Tuning an antibody Fv against an InsJ-like helix-turn-helix domain

The starting design is an antibody Fv, a pair of heavy-chain and light-chain variable domains, with no reliably modelled position on its target. That target is an IS150 InsJ-like helix-turn-helix domain-containing protein from Actinomycetes.

Target sequence: MAKPTKKPYSFEFKARAVRRCLAGESKTDLAQELGLSTPKLLESWVRTYRNEGEEGLRPKRRGRPPRRAEGTADAPSELEKLRRENEYLAAENAYLKKLRALREQGHQ

Starting design: VH: QVQLQQSGAELVKPGASVKLSCKASGYTFTSYALYWVKQRPGQGLEWIGEIEPKFGISNFNEKFKSKATLTVDKSSSTAYMQLSSLTSEDSAVYYCTRSWYGGYWGQGTLVTVSA VL: DIQMTQSPASLSVSVGETVTITCRASENIDNDLAWYQQKQGKSPQLLVYAASKLADGVPSRFSGSGSGTQYSLKINSLQSEDFGSYYCQHSWNLPFTFGGGTKLEIK

Modelled complex:
Amino acid sequence: MAKPTKKPYSFEFKARAVRRCLAGESKTDLAQELGLSTPKLLESWVRTYRNEGEEGLRPKRRGRPPRRAEGTADAPSELEKLRRENEYLAAENAYLKKLRALREQGHQ
Amino acid sequence: QVQLQQSGAELVKPGASVKLSCKASGYTFTSYALYWVKQRPGQGLEWIGEIEPKFGISNFNEKFKSKATLTVDKSSSTAYMQLSSLTSEDSAVYYCTRSWYGGYWGQGTLVTVSA
Amino acid sequence: DIQMTQSPASLSVSVGETVTITCRASENIDNDLAWYQQKQGKSPQLLVYAASKLADGVPSRFSGSGSGTQYSLKINSLQSEDFGSYYCQHSWNLPFTFGGGTKLEIK
Repeated sequence: MAKPTKKPYSFEFKARAVRRCLAGESKTDLAQELGLSTPKLLESWVRTYRNEGEEGLRPKRRGRPPRRAEGTADAPSELEKLRRENEYLAAENAYLKKLRALREQGHQ
Repeated sequence: QVQLQQSGAELVKPGASVKLSCKASGYTFTSYALYWVKQRPGQGLEWIGEIEPKFGISNFNEKFKSKATLTVDKSSSTAYMQLSSLTSEDSAVYYCTRSWYGGYWGQGTLVTVSA
Repeated sequence: DIQMTQSPASLSVSVGETVTITCRASENIDNDLAWYQQKQGKSPQLLVYAASKLADGVPSRFSGSGSGTQYSLKINSLQSEDFGSYYCQHSWNLPFTFGGGTKLEIK
């Protein structure tokens, strides 16, 4: 039986997973929730973040030269980045609001 | 050029609080965790905790969890550490440092707790 | 917490000698280990990360090695500017503890 080919994970997917690990979620539970075959992949992403920062989570040599620093993107590309970041931050804000509400209810 | 510029020395009384700052420049502030490290005179290094600056997520050495609070101001690219209920055990130099890659450290802030 | 046992605590050697400093972790840290140099009155400076990778600008006379729980920093052909204190630190899991340090003095 042929082994399934894994697709690369997007930057946003990895960044969210790393953030959840940094916030204290179990890597084993999170790997199961996200459908990853092993928590070792999450561990490697967290290690990469800590060693290279968030930029280490971006795709590198996928047929394009690596970028060395942040720079000006084309308007459509920058707009797409900002939309994705906005969605990402909105989801995180909703999650943190739920956590705060649960803590306040539980810590009366 | 990556730089971490820390606030000046503090002389404070026992029981007080102090807020130390670490201003970052030369890189995208929200892309790297910042760590804080304690060094008492003539002693080794102790890891206090980290803050992920995009969302303000902090993780601590349990030893310091009730002593230190970490925050950031993204608009000024500045990280803060507040130390509360100071005792003579808190007299030390405190460093901020960016993640492993690049190995950038602030110059340190001396805190002296004296009656 | 992972304990980092660093040895020796101090060492007095002559310029030109080869020095090895060791660091033992209380559990496997899978090469998530860094070495720092701290000169008197200065901030620590990164020498090695990921157990064996030299940080930018670090002379090639420094090298890191090891795996699992045992790691070493080696300084070949010691120079007068190499004296100071050396620390290991792991980044495997929280908290990211340091070794106790090695004070390197020139004889």

All structures here are computed, and every effect on binding is a prediction from the modelled interface, never a measurement. Each candidate is built from and compared with the parent, the best design so far. Numbering is sequential along each chain.

Q: What happens on changing heavy-chain asparagine 59 to leucine?

A: The candidate scores below the parent. This CDR-H2 change trades a polar amide for a hydrophobic group, but neither design docks convincingly, so contacts cannot explain the result.

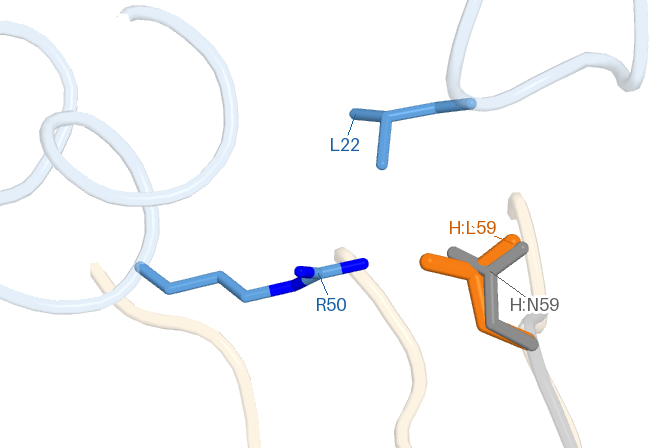
Heavy-chain asparagine 59 to leucine near target Leu22 and Arg50, with the old side chain gray, the new one orange and target residues blue. These views use one predicted model apiece and draw its polar contacts as dashes; the discussion ignores those that don't recur across predictions.

Q: What about heavy-chain lysine 54 to asparagine with heavy-chain serine 99 to tyrosine?

A: The pair scores level with the parent and is set aside. CDR-H2 loses a charge and CDR-H3 gains a ring, yet the pose stays uncertain.

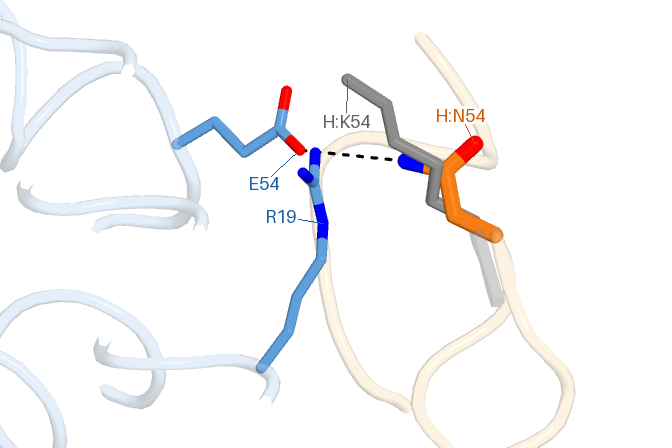
Heavy-chain lysine 54 to asparagine near target Arg19 and Glu54.

Q: How does heavy-chain glycine 102 to arginine fare alongside light-chain aspartate 56 to serine?

A: The pair brings a large predicted gain and becomes the parent. A defined pose emerges: in CDR-H3, Arg102 hydrogen-bonds to target Asn51, while in CDR-L2, Ser56 rests against target Arg68. Neither change can be credited alone.

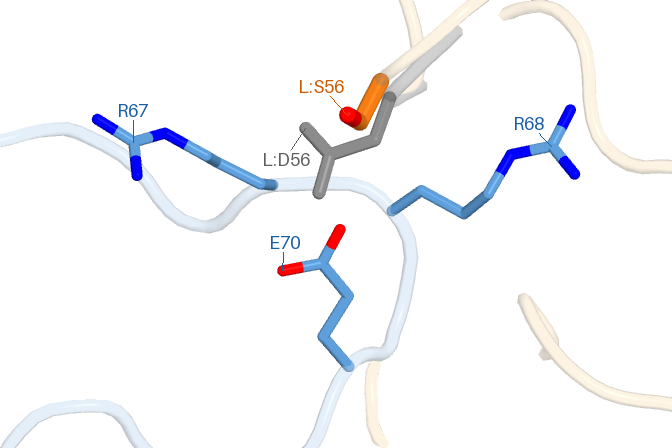
Light-chain aspartate 56 to serine near target Arg67, Arg68 and Glu70.

Q: What follows from light-chain aspartate 32 to threonine?

A: It is predicted to be harmless, and the parent stays. In CDR-L1, the aspartate only grazes target Arg47 and Asn51, and threonine grazes just Arg47, so the charge seems dispensable. Heavy-chain Tyr32 loses target Glu55, while other heavy-chain contacts appear.

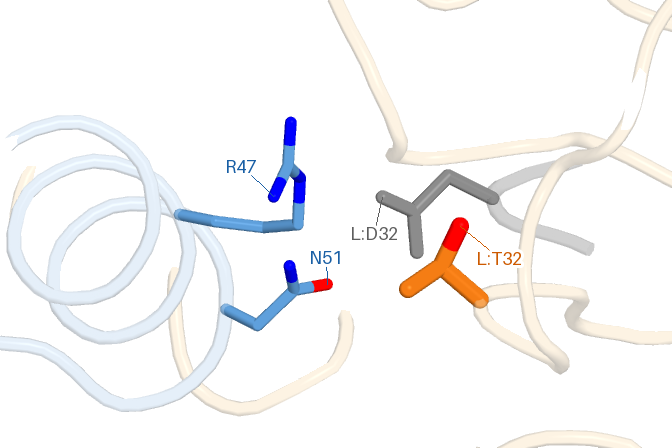
Light-chain aspartate 32 to threonine beside target Arg47 and Asn51.

Q: And light-chain aspartate 32 to glutamine?

A: This scores far below the parent. Glutamine hydrogen-bonds to target Asn51, and light-chain Asn93 to target Arg47. Heavy-chain Tyr32 loses target Glu55, but that also happens with threonine, so the contacts leave the drop unexplained.

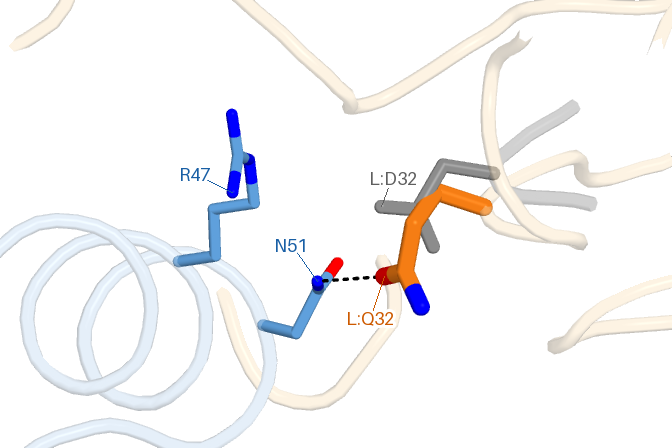
Light-chain aspartate 32 to glutamine beside target Arg47 and Asn51.

Q: What does light-chain tyrosine 49 to glutamate do?

A: It is predicted to weaken binding greatly. The framework tyrosine hydrogen-bonds to the backbone of target Pro66, whereas with glutamate the Fv has no dependable pose. The ring may support the interface or the neighbouring antibody loops.

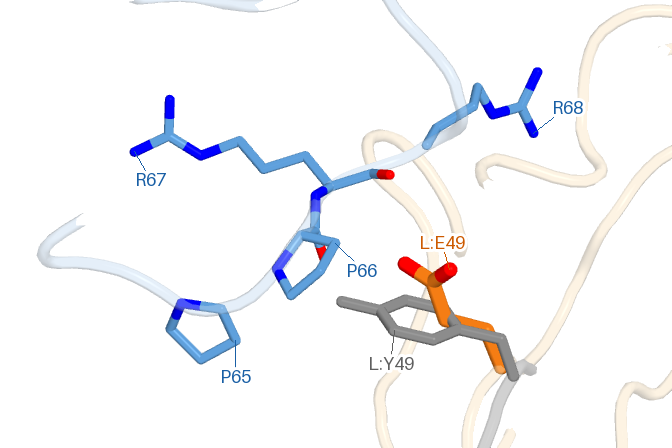
Light-chain tyrosine 49 to glutamate, overlaid on the parent's pose near target Pro66 and Arg67.

Q: How does heavy-chain serine 99 to glutamine compare?

A: It gives a large predicted loss. The CDR-H3 serine lightly borders target Tyr49 through Gly53, but glutamine skims only Arg50, and the pose moves. Heavy-chain Tyr35 and Tyr101 lose their hydrogen bonds to the target's Arg50 backbone and Glu52, respectively. Room here may be tight; the earlier tyrosine, tried without a settled pose, says little about that.

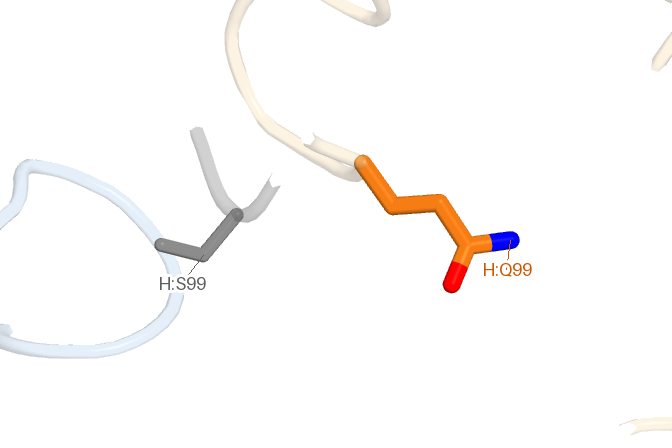
Heavy-chain serine 99 to glutamine, with no target residue near enough to draw.

Q: What comes of light-chain aspartate 32 to asparagine?

A: The candidate scores below the parent. Asparagine merely brushes target Asn51, and the contacts gained and lost elsewhere match those with glutamine. Both amides fare worse than threonine, for no evident reason.

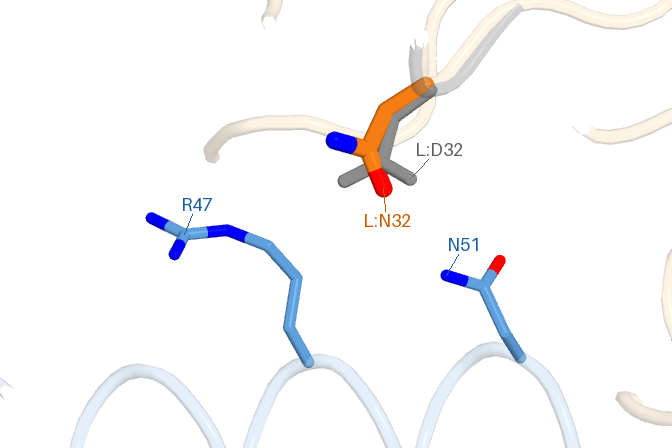
Light-chain aspartate 32 to asparagine beside target Arg47 and Asn51.

Q: What is the effect of heavy-chain glutamate 52 to aspartate?

A: It is predicted to strengthen binding, giving a new parent. The CDR-H2 glutamate lies against target Leu22 and Tyr49, close to the like charge of target Glu54. In a shifted pose, aspartate keeps Leu22, forms a salt bridge with target Arg19 and hydrogen-bonds to target Tyr49. The shorter side chain apparently places the same charge among better partners.

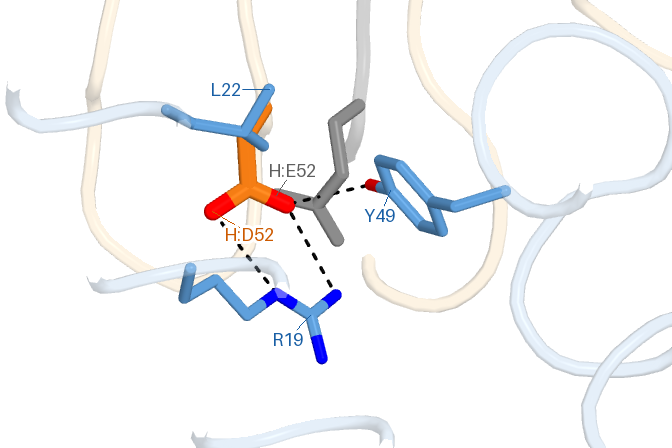
Heavy-chain glutamate 52 to aspartate among target Arg19, Leu22 and Tyr49.

Q: What about light-chain tyrosine 49 to valine?

A: The predicted loss is large. Tyrosine has no consistent target contact in this parent, and valine touches target Ala69. However, the pose shifts, and heavy-chain Trp100 loses its backbone hydrogen bond with target Asn51. Taken with the glutamate result, this suggests the tyrosine helps indirectly, perhaps by bracing CDR-H3.

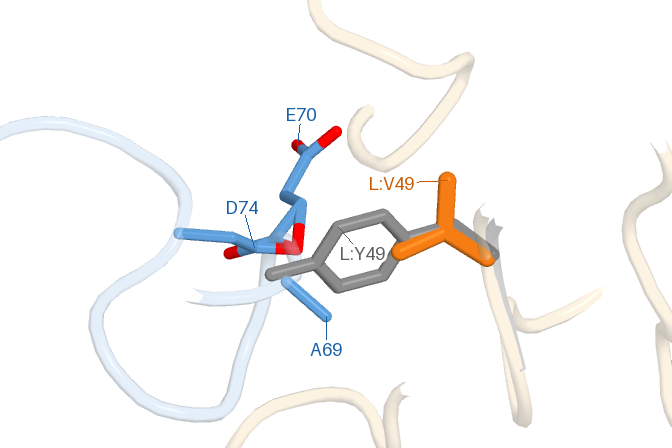
Light-chain tyrosine 49 to valine near target Ala69, Glu70 and Asp74.

Q: How does heavy-chain arginine 102 to glutamate fare?

A: It scores above the parent and replaces it. Arginine's hydrogen bond to target Asn51 goes, and glutamate scarcely reaches target Glu52, so its own contacts do not explain the gain. Nearby rearrangement may: heavy-chain Ala33 and Trp100 gain backbone hydrogen bonds to target Tyr49 and Arg50, respectively, and heavy-chain Ser99 settles against target Glu52, though some side-chain contacts are lost.

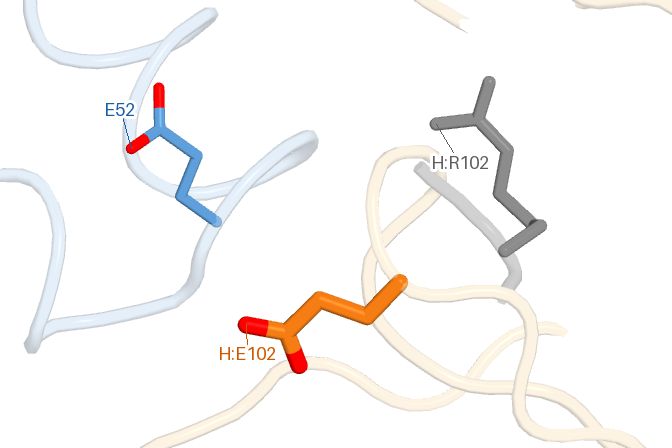
Heavy-chain arginine 102 to glutamate near target Glu52.

Q: What happens with heavy-chain tyrosine 101 to phenylalanine?

A: The change is predicted to be neutral and is not kept. This CDR-H3 residue loses its side-chain hydrogen bond to target Asn51 and its contact with target Glu52. The backbone hydrogen bond and packing with Asn51 survive, suggesting the hydroxyl is optional.

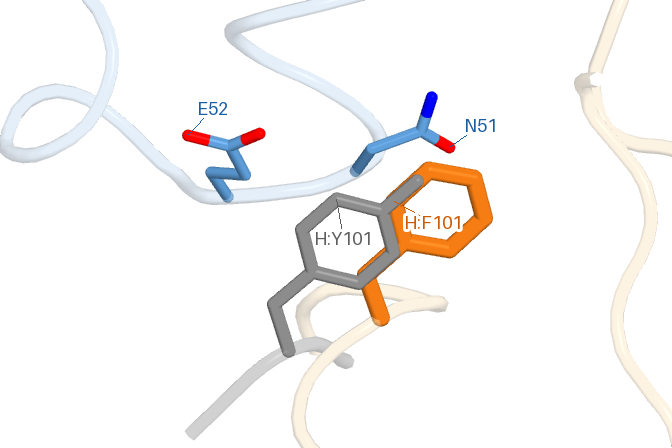
Heavy-chain tyrosine 101 to phenylalanine beside target Asn51 and Glu52.

Q: What about heavy-chain tyrosine 35 to tryptophan with light-chain leucine 94 to glutamine?

A: Together they score far below the parent. Both original residues, in CDR-H1 and CDR-L3, press against target Arg50. Tryptophan stays in contact but lacks tyrosine's hydrogen bond to that backbone, while glutamine turns to the backbone of target Leu22 and Gly24. The pose moves, and heavy-chain Thr30 and Ser31 release target Arg19 and Glu54. Either change could be responsible.

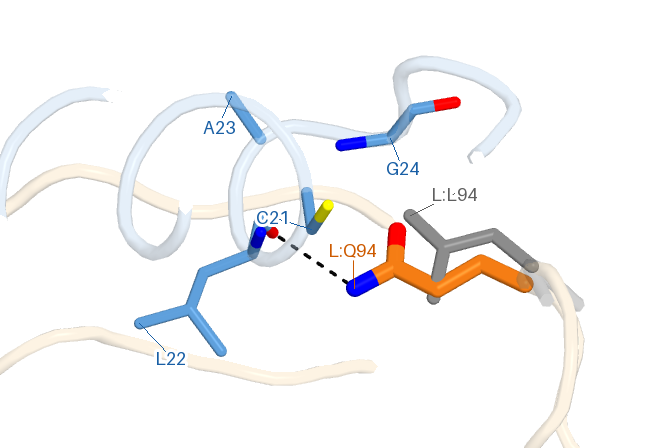
Light-chain leucine 94 to glutamine near target Leu22, Ala23 and Gly24.

Q: How does heavy-chain phenylalanine 55 to tyrosine do alongside heavy-chain serine 99 to tryptophan?

A: The pair is predicted to be very harmful. In CDR-H2, position 55 keeps target Arg19 but loses target Glu92 and Tyr95. At position 99, contact with target Glu52 gives way to hydrogen bonds and packing with target Arg50 and Asn51. Meanwhile, heavy-chain Tyr35 and Trp100 lose their hold on Arg50. Crowding is plausible, though this candidate cannot separate the changes.

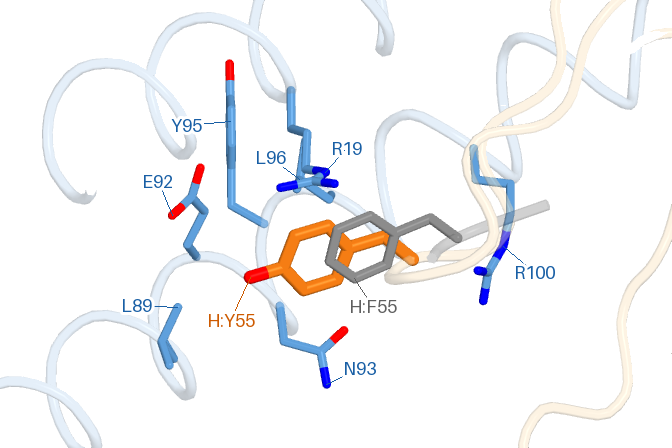
Heavy-chain phenylalanine 55 to tyrosine near target Arg19, Glu92 and Tyr95.

Q: What does heavy-chain alanine 33 to glycine do?

A: It brings a large predicted loss. This CDR-H1 position keeps its backbone hydrogen bond to target Tyr49 but no longer nestles against it, and heavy-chain Tyr101 loses target Glu52. The methyl group probably fills a small space, and glycine may also loosen the loop.

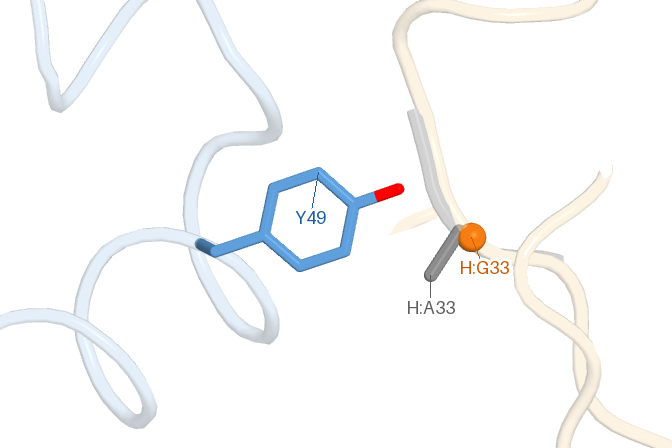
Heavy-chain alanine 33 to glycine beside target Tyr49.

Q: What follows from heavy-chain tyrosine 32 to leucine with light-chain leucine 94 to asparagine?

A: The candidate scores far below the parent. Before, the CDR-H1 tyrosine covers target Glu52 and Gly53, and the leucine meets target Arg50; afterwards, no trustworthy pose remains. Losing either packing surface could account for this.

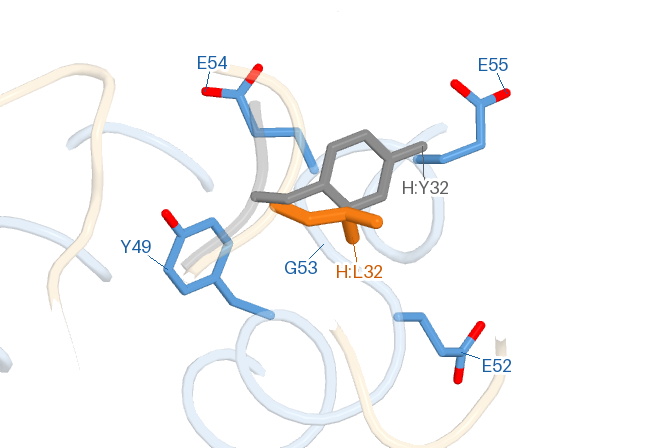
Heavy-chain tyrosine 32 to leucine, overlaid on the parent's pose near target Glu52 and Gly53.

Q: What about heavy-chain tyrosine 101 to glutamine with light-chain tryptophan 92 to tyrosine?

A: They are predicted to weaken binding sharply. Glutamine keeps target Glu52 but loses the hydrogen bonds and packing with target Asn51. In CDR-L3, the new tyrosine still touches target Arg47, without tryptophan's backbone hydrogen bond. Heavy-chain Tyr35 and Trp100 also lose contacts with target Arg50. Since phenylalanine is tolerated at 101, the ring may matter, but the light-chain change could contribute too.

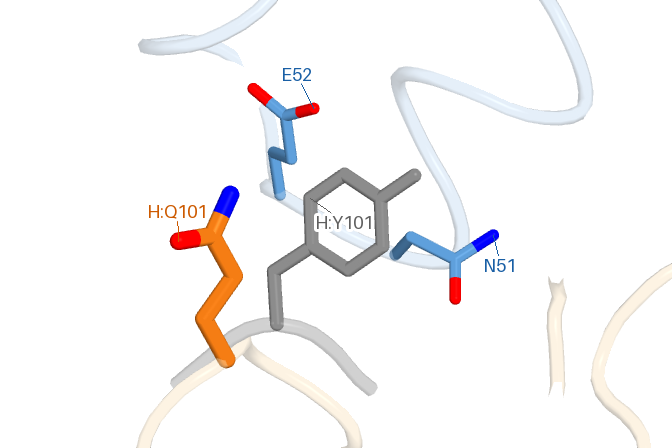
Heavy-chain tyrosine 101 to glutamine beside target Asn51 and Glu52.

Q: How does heavy-chain phenylalanine 55 to tyrosine fare alone?

A: It scores about the same as the parent, which stays. The ring still lies against target Arg19 and Tyr95, and now hydrogen-bonds to target Glu92. This points to tryptophan at heavy-chain 99 as the likely cause of the earlier pair's loss.

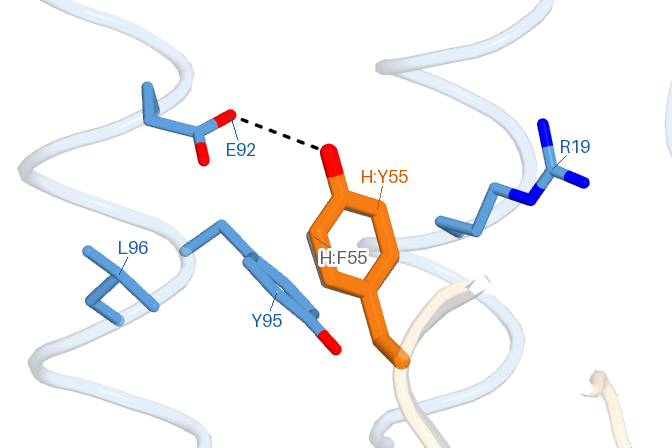
Heavy-chain phenylalanine 55 to tyrosine among target Arg19, Glu92 and Tyr95.

The best design carries heavy-chain glutamate 52 to aspartate, heavy-chain glycine 102 to glutamate by way of arginine, and light-chain aspartate 56 to serine. It scores far above the start, with a confidently predicted interface.

Final design: VH: QVQLQQSGAELVKPGASVKLSCKASGYTFTSYALYWVKQRPGQGLEWIGEIDPKFGISNFNEKFKSKATLTVDKSSSTAYMQLSSLTSEDSAVYYCTRSWYEGYWGQGTLVTVSA VL: DIQMTQSPASLSVSVGETVTITCRASENIDNDLAWYQQKQGKSPQLLVYAASKLASGVPSRFSGSGSGTQYSLKINSLQSEDFGSYYCQHSWNLPFTFGGGTKLEIK

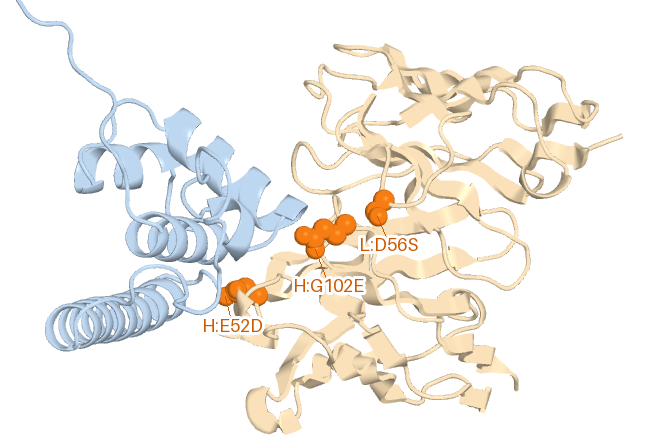
The final complex, with the target pale blue, the binder pale orange and side chains that differ from the start as orange spheres.

The predictions favor a close fit around target Arg47 to Glu54, held by backbone hydrogen bonds and packing. That means alanine at heavy-chain 33 against target Tyr49, a small serine at heavy-chain 99, and tyrosine or phenylalanine at heavy-chain 101 against target Asn51. Heavy-chain Tyr35 and Glu50 and light-chain Leu94 and Phe96 surround target Arg50, flanked by heavy-chain Tyr32 and light-chain Trp92, though none of these is tested alone. At target Arg19, the models favor a short acid at heavy-chain 52 and accept either phenylalanine or tyrosine at heavy-chain 55. They also prefer glutamate to arginine at heavy-chain 102.

They disfavor enlarging heavy-chain 99 in the docked design, trimming heavy-chain 33 to glycine, replacing light-chain Tyr49 with glutamate or valine, and placing an amide at light-chain 32. A new hydrogen bond alone is no promise of a predicted gain, especially when it costs the existing hold on target Arg50 and Asn51.